# An antibody Fv against a Clostridiaceae LexA repressor DNA-binding domain-containing protein

Target sequence: MLTANQEKVLNSIKFYYRMFGDSPSIRDIGELCNIRSTNTVHKHLQILKQKGYISIENSKARAIRLLA

Starting heavy (HC) and light (LC) chains, each numbered sequentially: VH: QVQLQESGPGLVKPSETLSLTCTVSGGSISEEGYSSGWIRQPPGKGLEWIGSIDDSGSTNYNPSLKSRVTISVDTSKNQFSLKMNSMTAADTAVYYCARILSERSLITNGIIMAVFDYWGQGTLVTVSS VL: QSALTQPPSVSGAPGQRVAISCTGSSANIGDGENVHWYQQLPRTAPKLLIYGNSFRHSGVPDRFSGSQSGTSASLVITGLQPEDEADYFCQSYDDSLNALVFGTGTKVTVL

The two are predicted to dock like this:
């Protein structure tokens, strides 16, 4: 189960993929979610990864992938 | 490219029901992540969202209009429709159909991140006796 | 009483900068809801201009930019052109109204 902020981050990733056909960056997510801290965005992404909603490829830009 | 076209009567008598259809071409109304919606604009005034229907058939309505609005889809014709009961002179407006990129919150069951990315050209509906 | 309030009109000469405010509340923009912007040329349907606060839609010139801060959003047009003369509407979601809401609209006049 996701918190409201975690769902917002997940939905921003879905939204970005539908608009651009590619992964958002951390900065793109922050802009869509009105989160100024990249550390806070990163924390949310780790939680979404732990819960199985996304995967993140290390060392690559635009590396977030949606998992069913 | 997705195109939307409204059709229906331009004149409705007071207390009667408005019925409009939006025909979508260049894409499927059943595409995941997209909803189909209606917006209206009284002449010389602003825009008001009426409601939407998503790819699963779930509807969301503007609460100010909810009691008299029904939106439905006919996937075999790639069409969606608006019915609005109990029309009054205040309902005279240009009615637009539009495609909406949106998500539904699983927590609140509300519409989130909704943007109207393609619009029909609009059709004027006048409510007059 | 609109949930999103815009100035009724703004004007500028060709080449100048104009800004359009969209003033909301804690129930919409202040709650982190995205702001989208639409351009409506005379006698035409609205057209998506900016979405997700600051992302330009395909084909929109870079002289259009959007931003959001606090409970408000702004659309800025630099290098104003005669074809920019139109009505502009912001749009967001309002949690207290449980509805998608449009701003009151701003007519941009090019002098």
């Amino acid at each position: 189960m996701l918190t409201a902020n975690q769902e917002k981050v997940l939905n921003s990733i879905k939204f970005y993929y539908r608009m651009f056909g590619d992964s958002p960056s951390i900065r793109d997510i922050g802009e869509l979610c009105n989160i100024r801290s990249t550390n806070t965005v990163h924390k949310h992404l780790q939680i979404l990864k732990q819960k199985g909603y996304i995967s993140i490829e290390n060392s690559k830009a635009r590396a977030i992938r949606l998992l069913a | 490219q997705v195109q939307l076209q409204e059709s229906g009567p331009g004149l409705v008598k007071p207390s009667e029901t408005l019925s409009l259809t939006c025909t979508v071409s260049g894409g499927s109304i059943s595409e995941e992540g997209y909803s189909s919606g209606w917006i209206r604009q009284p002449p010389g005034k602003g825009l008001e969202w009426i409601g939407s229907i998503d790819d699963s058939g779930s509807t969301n309505y503007n609460p100010s209009l909810k009691s008299r609005v029904t939106i439905s889809v006919d996937t075999s014709k790639n069409q969606f429709s608006l019915k609005m009961n109990s029309m009054t002179a205040a309902d005279t407006a240009v009615y637009y159909c539009a495609r909406i990129l949106s998500e539904r919150s699983l927590i609140t069951n509300g519409i989130i991140m909704a943007v109207f990315d393609y619009w029909g050209q609009g059709t004027l509906v006048t409510v007059s006796s | 009483q609109s949930a999103l309030t815009q100035p009724p009109s703004v004007s500028g000469a060709p080449g100048q900068r104009v800004a359009i405010s969209c003033t909301g509340s804690s129930a919409n923009i202040g709650d982190g809801e995205n702001v989208h912007w639409y351009q409506q040329l005379p006698r035409t349907a609205p057209k998506l201009l900016i979405y997700g606060n600051s992302f330009r839609h395909s084909g929109v010139p870079d002289r259009f930019s959007g931003s959001q801060s606090g409970t408000s959003a702004s659309l800025v047009i630099t290098g104003l052109q005669p074809e920019d003369e139109a009505d502009y509407f912001c749009q967001s979601y309002d949690d207290s109204l449980n509805a998608l809401v449009f701003g009151t609209g701003t007519k941009v006049t090019v002098l």

All structures, and all judgments of whether binding rose, fell or held, were computed rather than measured.

## The light-chain contacts

In round 1, when it came to LC G32N with LC F55I, predicted binding got worse. The backbone of G32, in CDR-L1, had hydrogen-bonded to target N34, while F55, in CDR-L2, had rested against target Y16, F20, D28, E31 and L32. The variant could not be placed reliably on the target. Isoleucine may have covered that broad patch less well than an aromatic ring, but neither swap was tested alone.

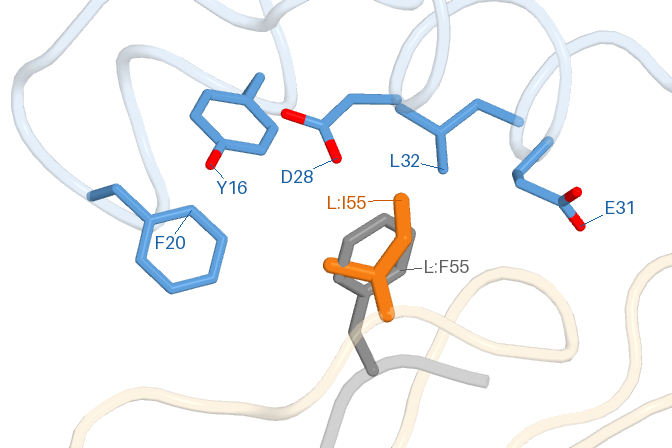
LC F55I is shown with the old side chain in gray, the new one in orange, and target Y16, F20, D28, E31 and L32 in blue. The close-ups each come from a single predicted structure, whose polar contacts are dashed; the text counts only contacts that most of the models share.

## The heavy-chain loops along target E7 to M19

In round 2, the binder with HC M113I underperformed the running best, still the starting design, in the prediction. This CDR-H3 methionine had lain against target N11, S12 and F15, and no dependable complex emerged with isoleucine. A long, flexible side chain may have fitted here better than a branched one.

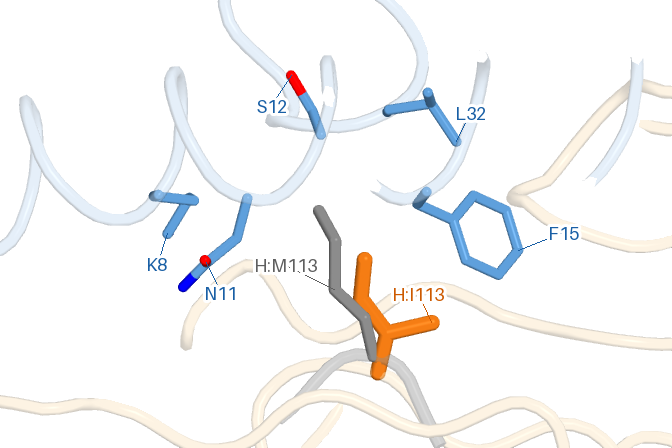
HC M113I is shown with target K8, N11, S12, F15 and L32.

When HC E103L was made in round 3, predicted recognition of the target deteriorated. The CDR-H3 glutamate had touched target N11 and formed a salt bridge with target R18. The variant's position was uncertain, but leucine cannot pair with a charge, which plausibly accounted for the loss.

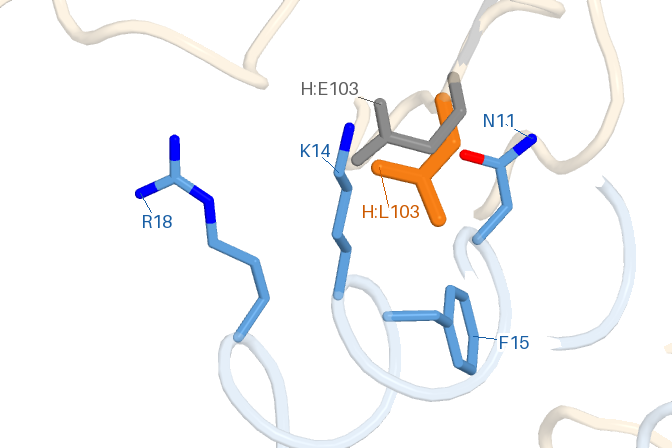
HC E103L is shown with target N11, K14, F15 and R18.

Round 4 combined HC G33E and HC L101W, which were predicted to disfavor complex formation. G33, in CDR-H1, had only grazed target R18, whereas L101, in CDR-H3, had nestled against target F15, R18 and M19. Both swaps added bulk near R18, so crowding was possible, though no trustworthy structure was obtained to show it.

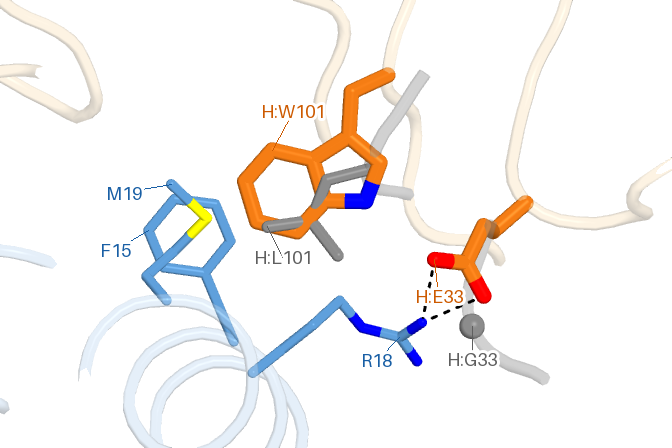
HC L101W and HC G33E are shown with target F15, R18 and M19.

What HC G33E did alone, in round 5, was reduce predicted binding. Again the binder found no clear placement. A glutamate near target R18 might seem attractive, but the site may have needed glycine's small size or backbone freedom. Since this swap sufficed for a loss, the effect of L101W remained unknown.

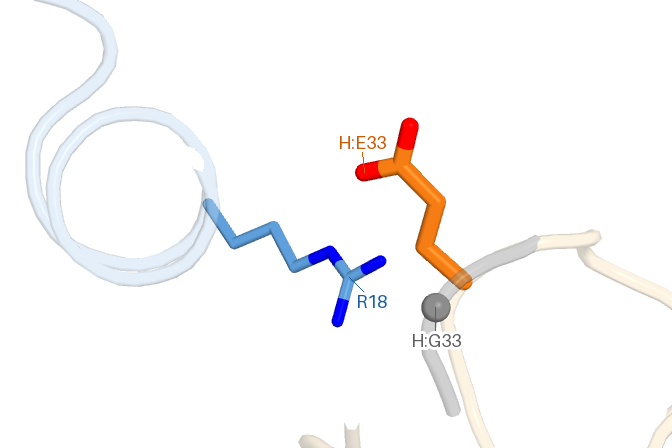
HC G33E is shown with target R18.

## CDR-H3 beside target K8 and N11

Modeling in round 6 suggested that, upon HC S102I and HC I112D, the binder gained a great deal of affinity. Both swaps were carried forward in the new running best. Neither serine nor isoleucine at 102 touched the target consistently. I112 had simply leaned on target N11, but D112 hydrogen-bonded to it and lay against target K8, whose positive charge may have offset the like charge of nearby target E7.

Elsewhere, the backbones of HC R104 and I107 gained hydrogen bonds to target N11 and E7 respectively, and I107 reached target L2. HC M113 lost touch with target N11, and LC N53 with target N34. This round could not divide the credit between the swaps.

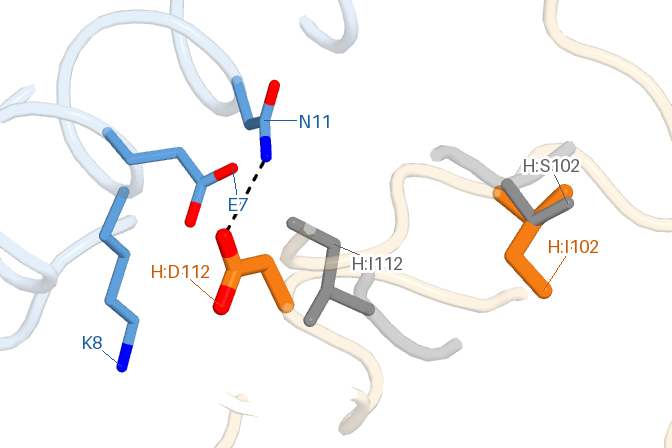
HC I112D and HC S102I are shown with target E7, K8 and N11.

With HC D112A in round 7, predicted binding got much worse, and the complex could not be modeled with confidence. Alanine removed any repulsion from target E7, but also the group that had bonded to target N11 beside K8. Those polar interactions apparently mattered more.

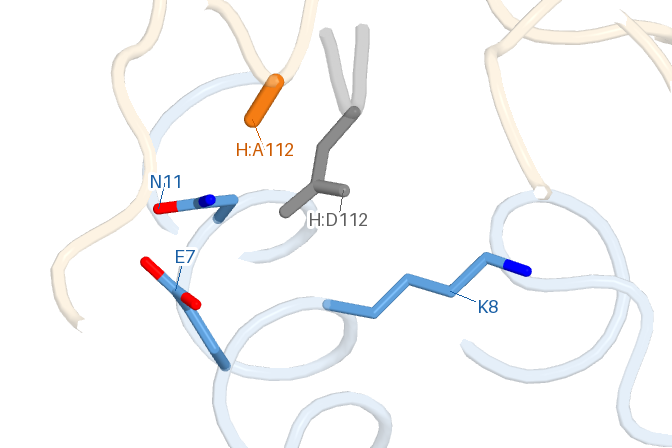
HC D112A is shown with target E7, K8 and N11.

The binder with HC D112I, in round 8, fell far below the running best in predicted binding and had no reliable placement. Restoring the original isoleucine left S102I as the only change from the start, so that swap alone could not deliver the earlier gain. Both small and large nonpolar residues had now proved poor substitutes for aspartate.

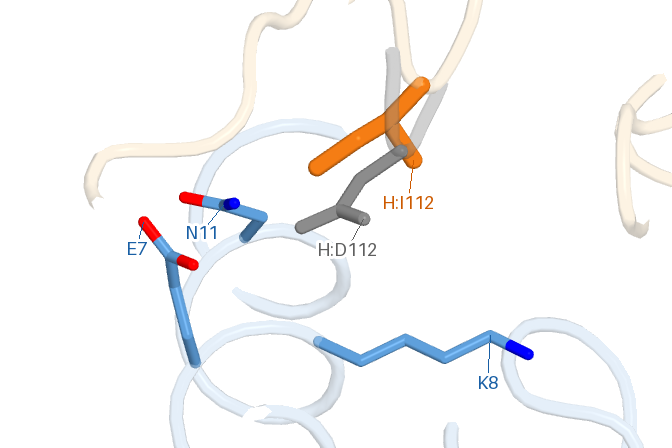
HC D112I is shown with target E7, K8 and N11.

## The heavy chain around target R18 and N11

When HC L101N and HC R104Y were made together in round 9, predicted recognition continued about unaltered, and neither was kept. N101 preserved leucine's contacts with target F15, R18 and M19 and added a hydrogen bond to R18. Y104, like arginine, bonded to target N11 through its backbone. The backbones of HC G33 and I102 gained bonds to target R18, while that of HC E32 lost its bond to R18 and that of HC I107 its bond to target E7. An even result could mean either neutral swaps or opposing ones.

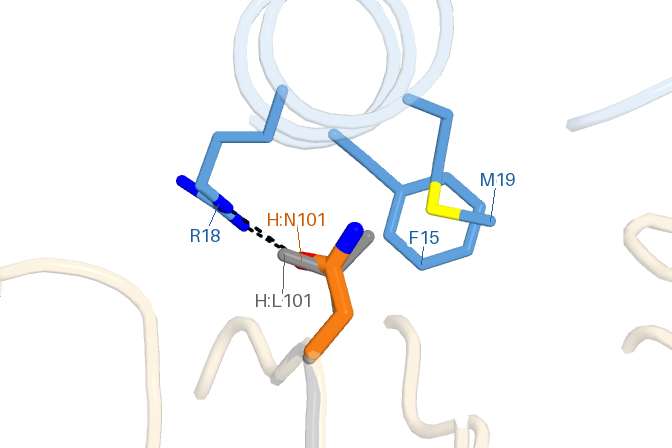
HC L101N is shown with target F15, R18 and M19.

Round 10 tested HC E32Y, which was predicted to disfavor complex formation. This CDR-H1 position bonded to target R18 through its backbone both before and after, so the contacts did not explain the decline. Losing a negative charge near the arginine was one possibility.

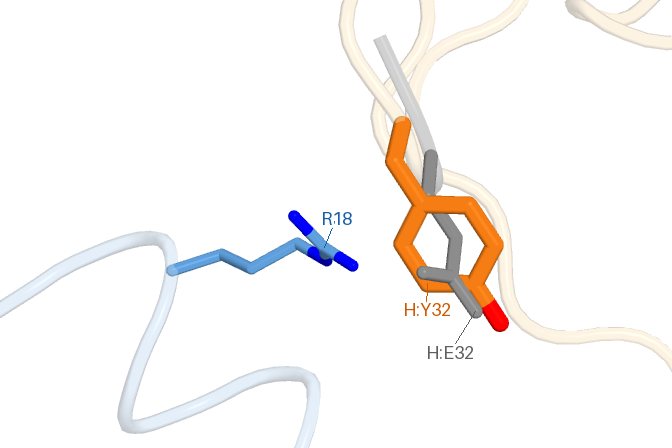
HC E32Y is shown with target R18.

What HC R104Y did by itself, in round 11, was sharply reduce predicted binding. Its backbone bond to target N11 survived and HC M113 regained contact with N11, but the backbone bond from HC I107 to target E7 disappeared. These shifts hardly explained so large a drop, and arginine may instead have supported the loop's shape. The result implied that L101N had compensated in round 9.

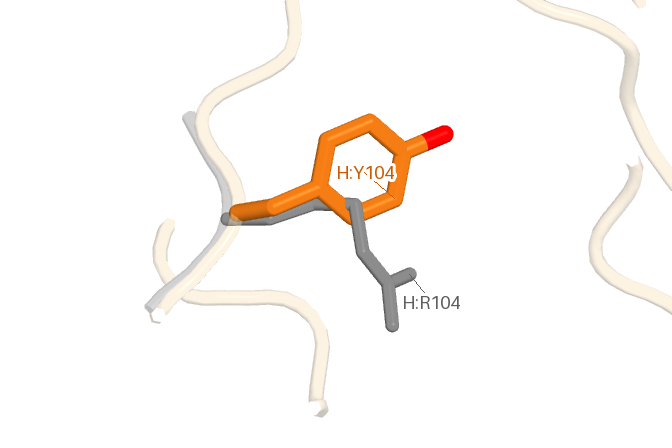
HC R104Y is shown, with no target residue near enough to be drawn.

## The edges of the interface

Modeling in round 12 suggested that, upon HC Y34L and HC I107S, the binder lost affinity. Y34, in CDR-H1, had pressed against target R18, which leucine only brushed. I107 had covered target L2, T3, A4 and E7. Serine kept the backbone bond to E7 and added a side-chain bond to it, but gave up that packing. The new bond apparently did not repay the lost surface, although the blame could not be assigned to either swap.

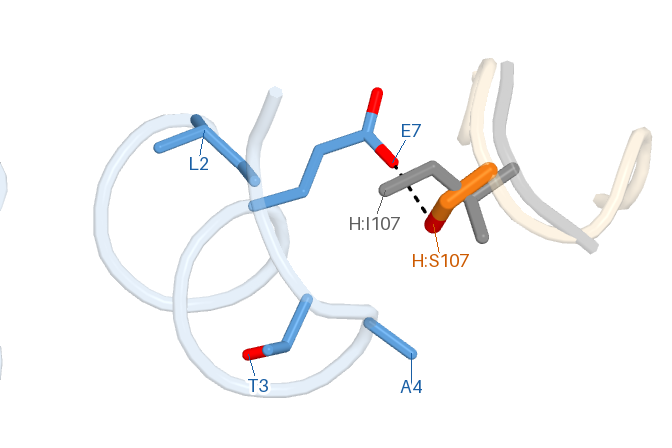
HC I107S is shown with target L2, T3, A4 and E7.

When it came to HC L106M with LC G32T in round 13, predicted binding stayed about where it was, and the running best stood. Both positions kept their backbone hydrogen bonds, HC 106 to target E7 and LC 32 to target K8, its partner in the running best. Such bonds need no particular side chain, which may explain the tolerance. LC D31, E33 and N53 gained hydrogen bonds to target N34 without a net benefit.

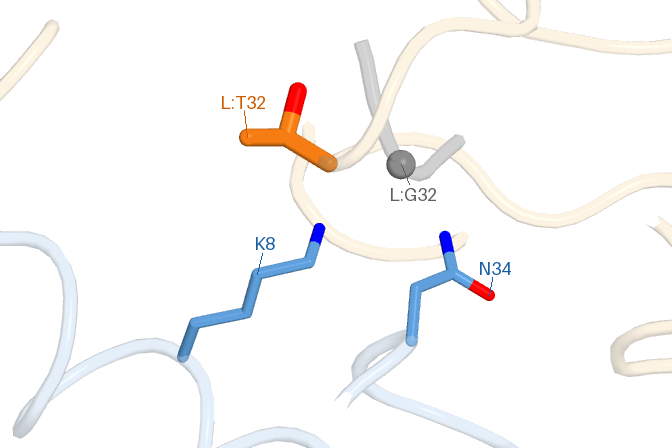
LC G32T is shown with target K8 and N34.

## CDR-H3 at target F15 and R18

In round 14, the binder with HC L101N alone was predicted to outbind the running best by a wide margin, and replaced it. Asparagine is close to leucine in size and still fitted against target F15, R18 and M19, while its amide hydrogen-bonded to R18. The backbones of HC G33 and I102 also bonded to that arginine, and HC E103 packed against it. This closer engagement seemingly outweighed the lost backbone bonds from HC E32 to target R18 and from HC I107 to target E7. In round 9, R104Y had evidently masked the benefit.

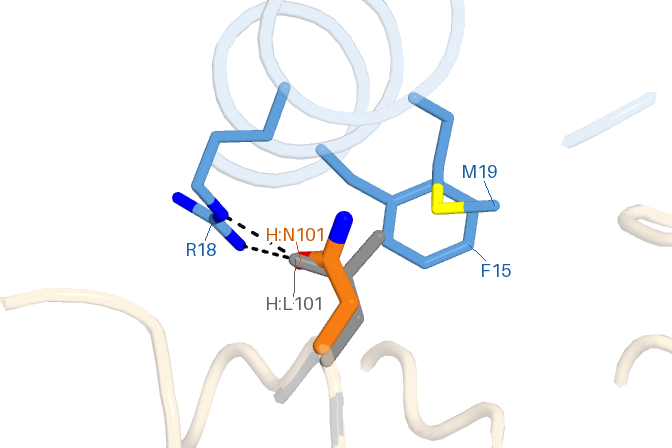
HC L101N is shown with target F15, R18 and M19.

Once HC I102Q was made in round 15, predicted recognition deteriorated greatly. The backbone bond to target R18 persisted, but HC E103 no longer packed against R18, and HC R104 lost its bond to target N11. HC D112 moved away from target E7, and HC M113 touched N11 again. These scattered changes suggested that the branched, nonpolar isoleucine had helped hold CDR-H3 in shape.

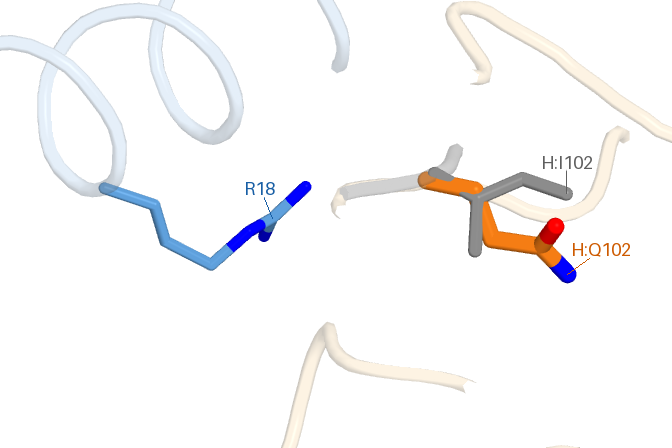
HC I102Q is shown with target R18.

## The light chain at target E31 and L32

Round 16 tested LC N34L, which was predicted to favor complex formation and was kept. The CDR-L1 asparagine had touched target L32 and hydrogen-bonded to its backbone. Leucine retained only the packing, perhaps making a better nonpolar match. LC N53 moved its hydrogen bond from the backbone of target E31 to the side chain, and HC N101 gained one to the backbone of target F15. LC S54 lost its bond to target E31, and HC I107 its contact with target L2.

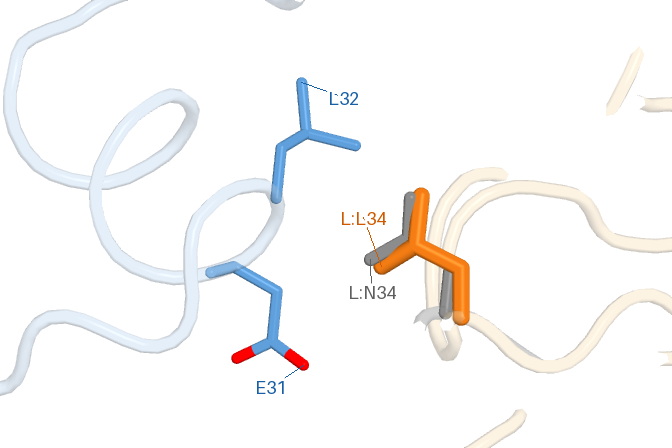
LC N34L is shown with target E31 and L32.

## What the target wants

The best design carried HC L101N, S102I and I112D with LC N34L. It had a confidently modeled interface and was predicted to bind far better than the start.

Final sequences: VH: QVQLQESGPGLVKPSETLSLTCTVSGGSISEEGYSSGWIRQPPGKGLEWIGSIDDSGSTNYNPSLKSRVTISVDTSKNQFSLKMNSMTAADTAVYYCARINIERSLITNGIDMAVFDYWGQGTLVTVSS VL: QSALTQPPSVSGAPGQRVAISCTGSSANIGDGELVHWYQQLPRTAPKLLIYGNSFRHSGVPDRFSGSQSGTSASLVITGLQPEDEADYFCQSYDDSLNALVFGTGTKVTVL

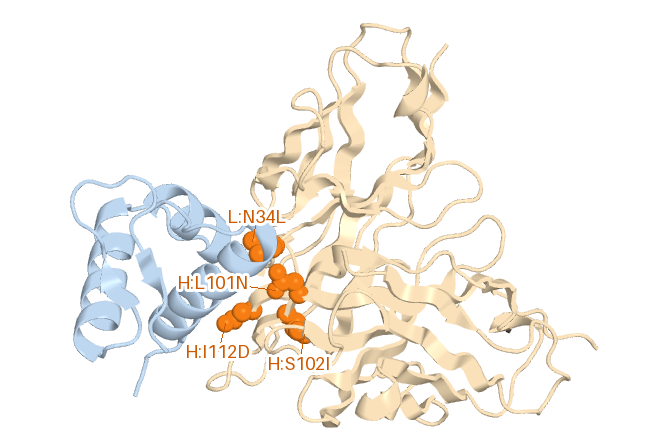
The final complex is shown with the target in pale blue, the binder in pale orange, and side chains that differ from the start as orange spheres.

The predictions favored polar partners along the target's first helix: an amide at HC 101 and an acid at HC 103 for target R18, and aspartate at HC 112 for target K8 and N11. They also favored HC I102 and R104, whose side chains may have acted through loop shape, and glycine at HC 33.

Nonpolar packing complemented these bonds, with flexible HC M113 against target F15 and LC L34 against target L32. The models also supported keeping aromatic HC Y34 on target R18, aromatic LC F55 on target Y16 and L32, and hydrophobic HC I107 on target T3, A4 and E7, though these were changed only in paired swaps.

The predictions argued against nonpolar replacements at HC 103 or 112, isoleucine at HC 113, glutamate at HC 33, glutamine at HC 102, and tyrosine at HC 32 or 104.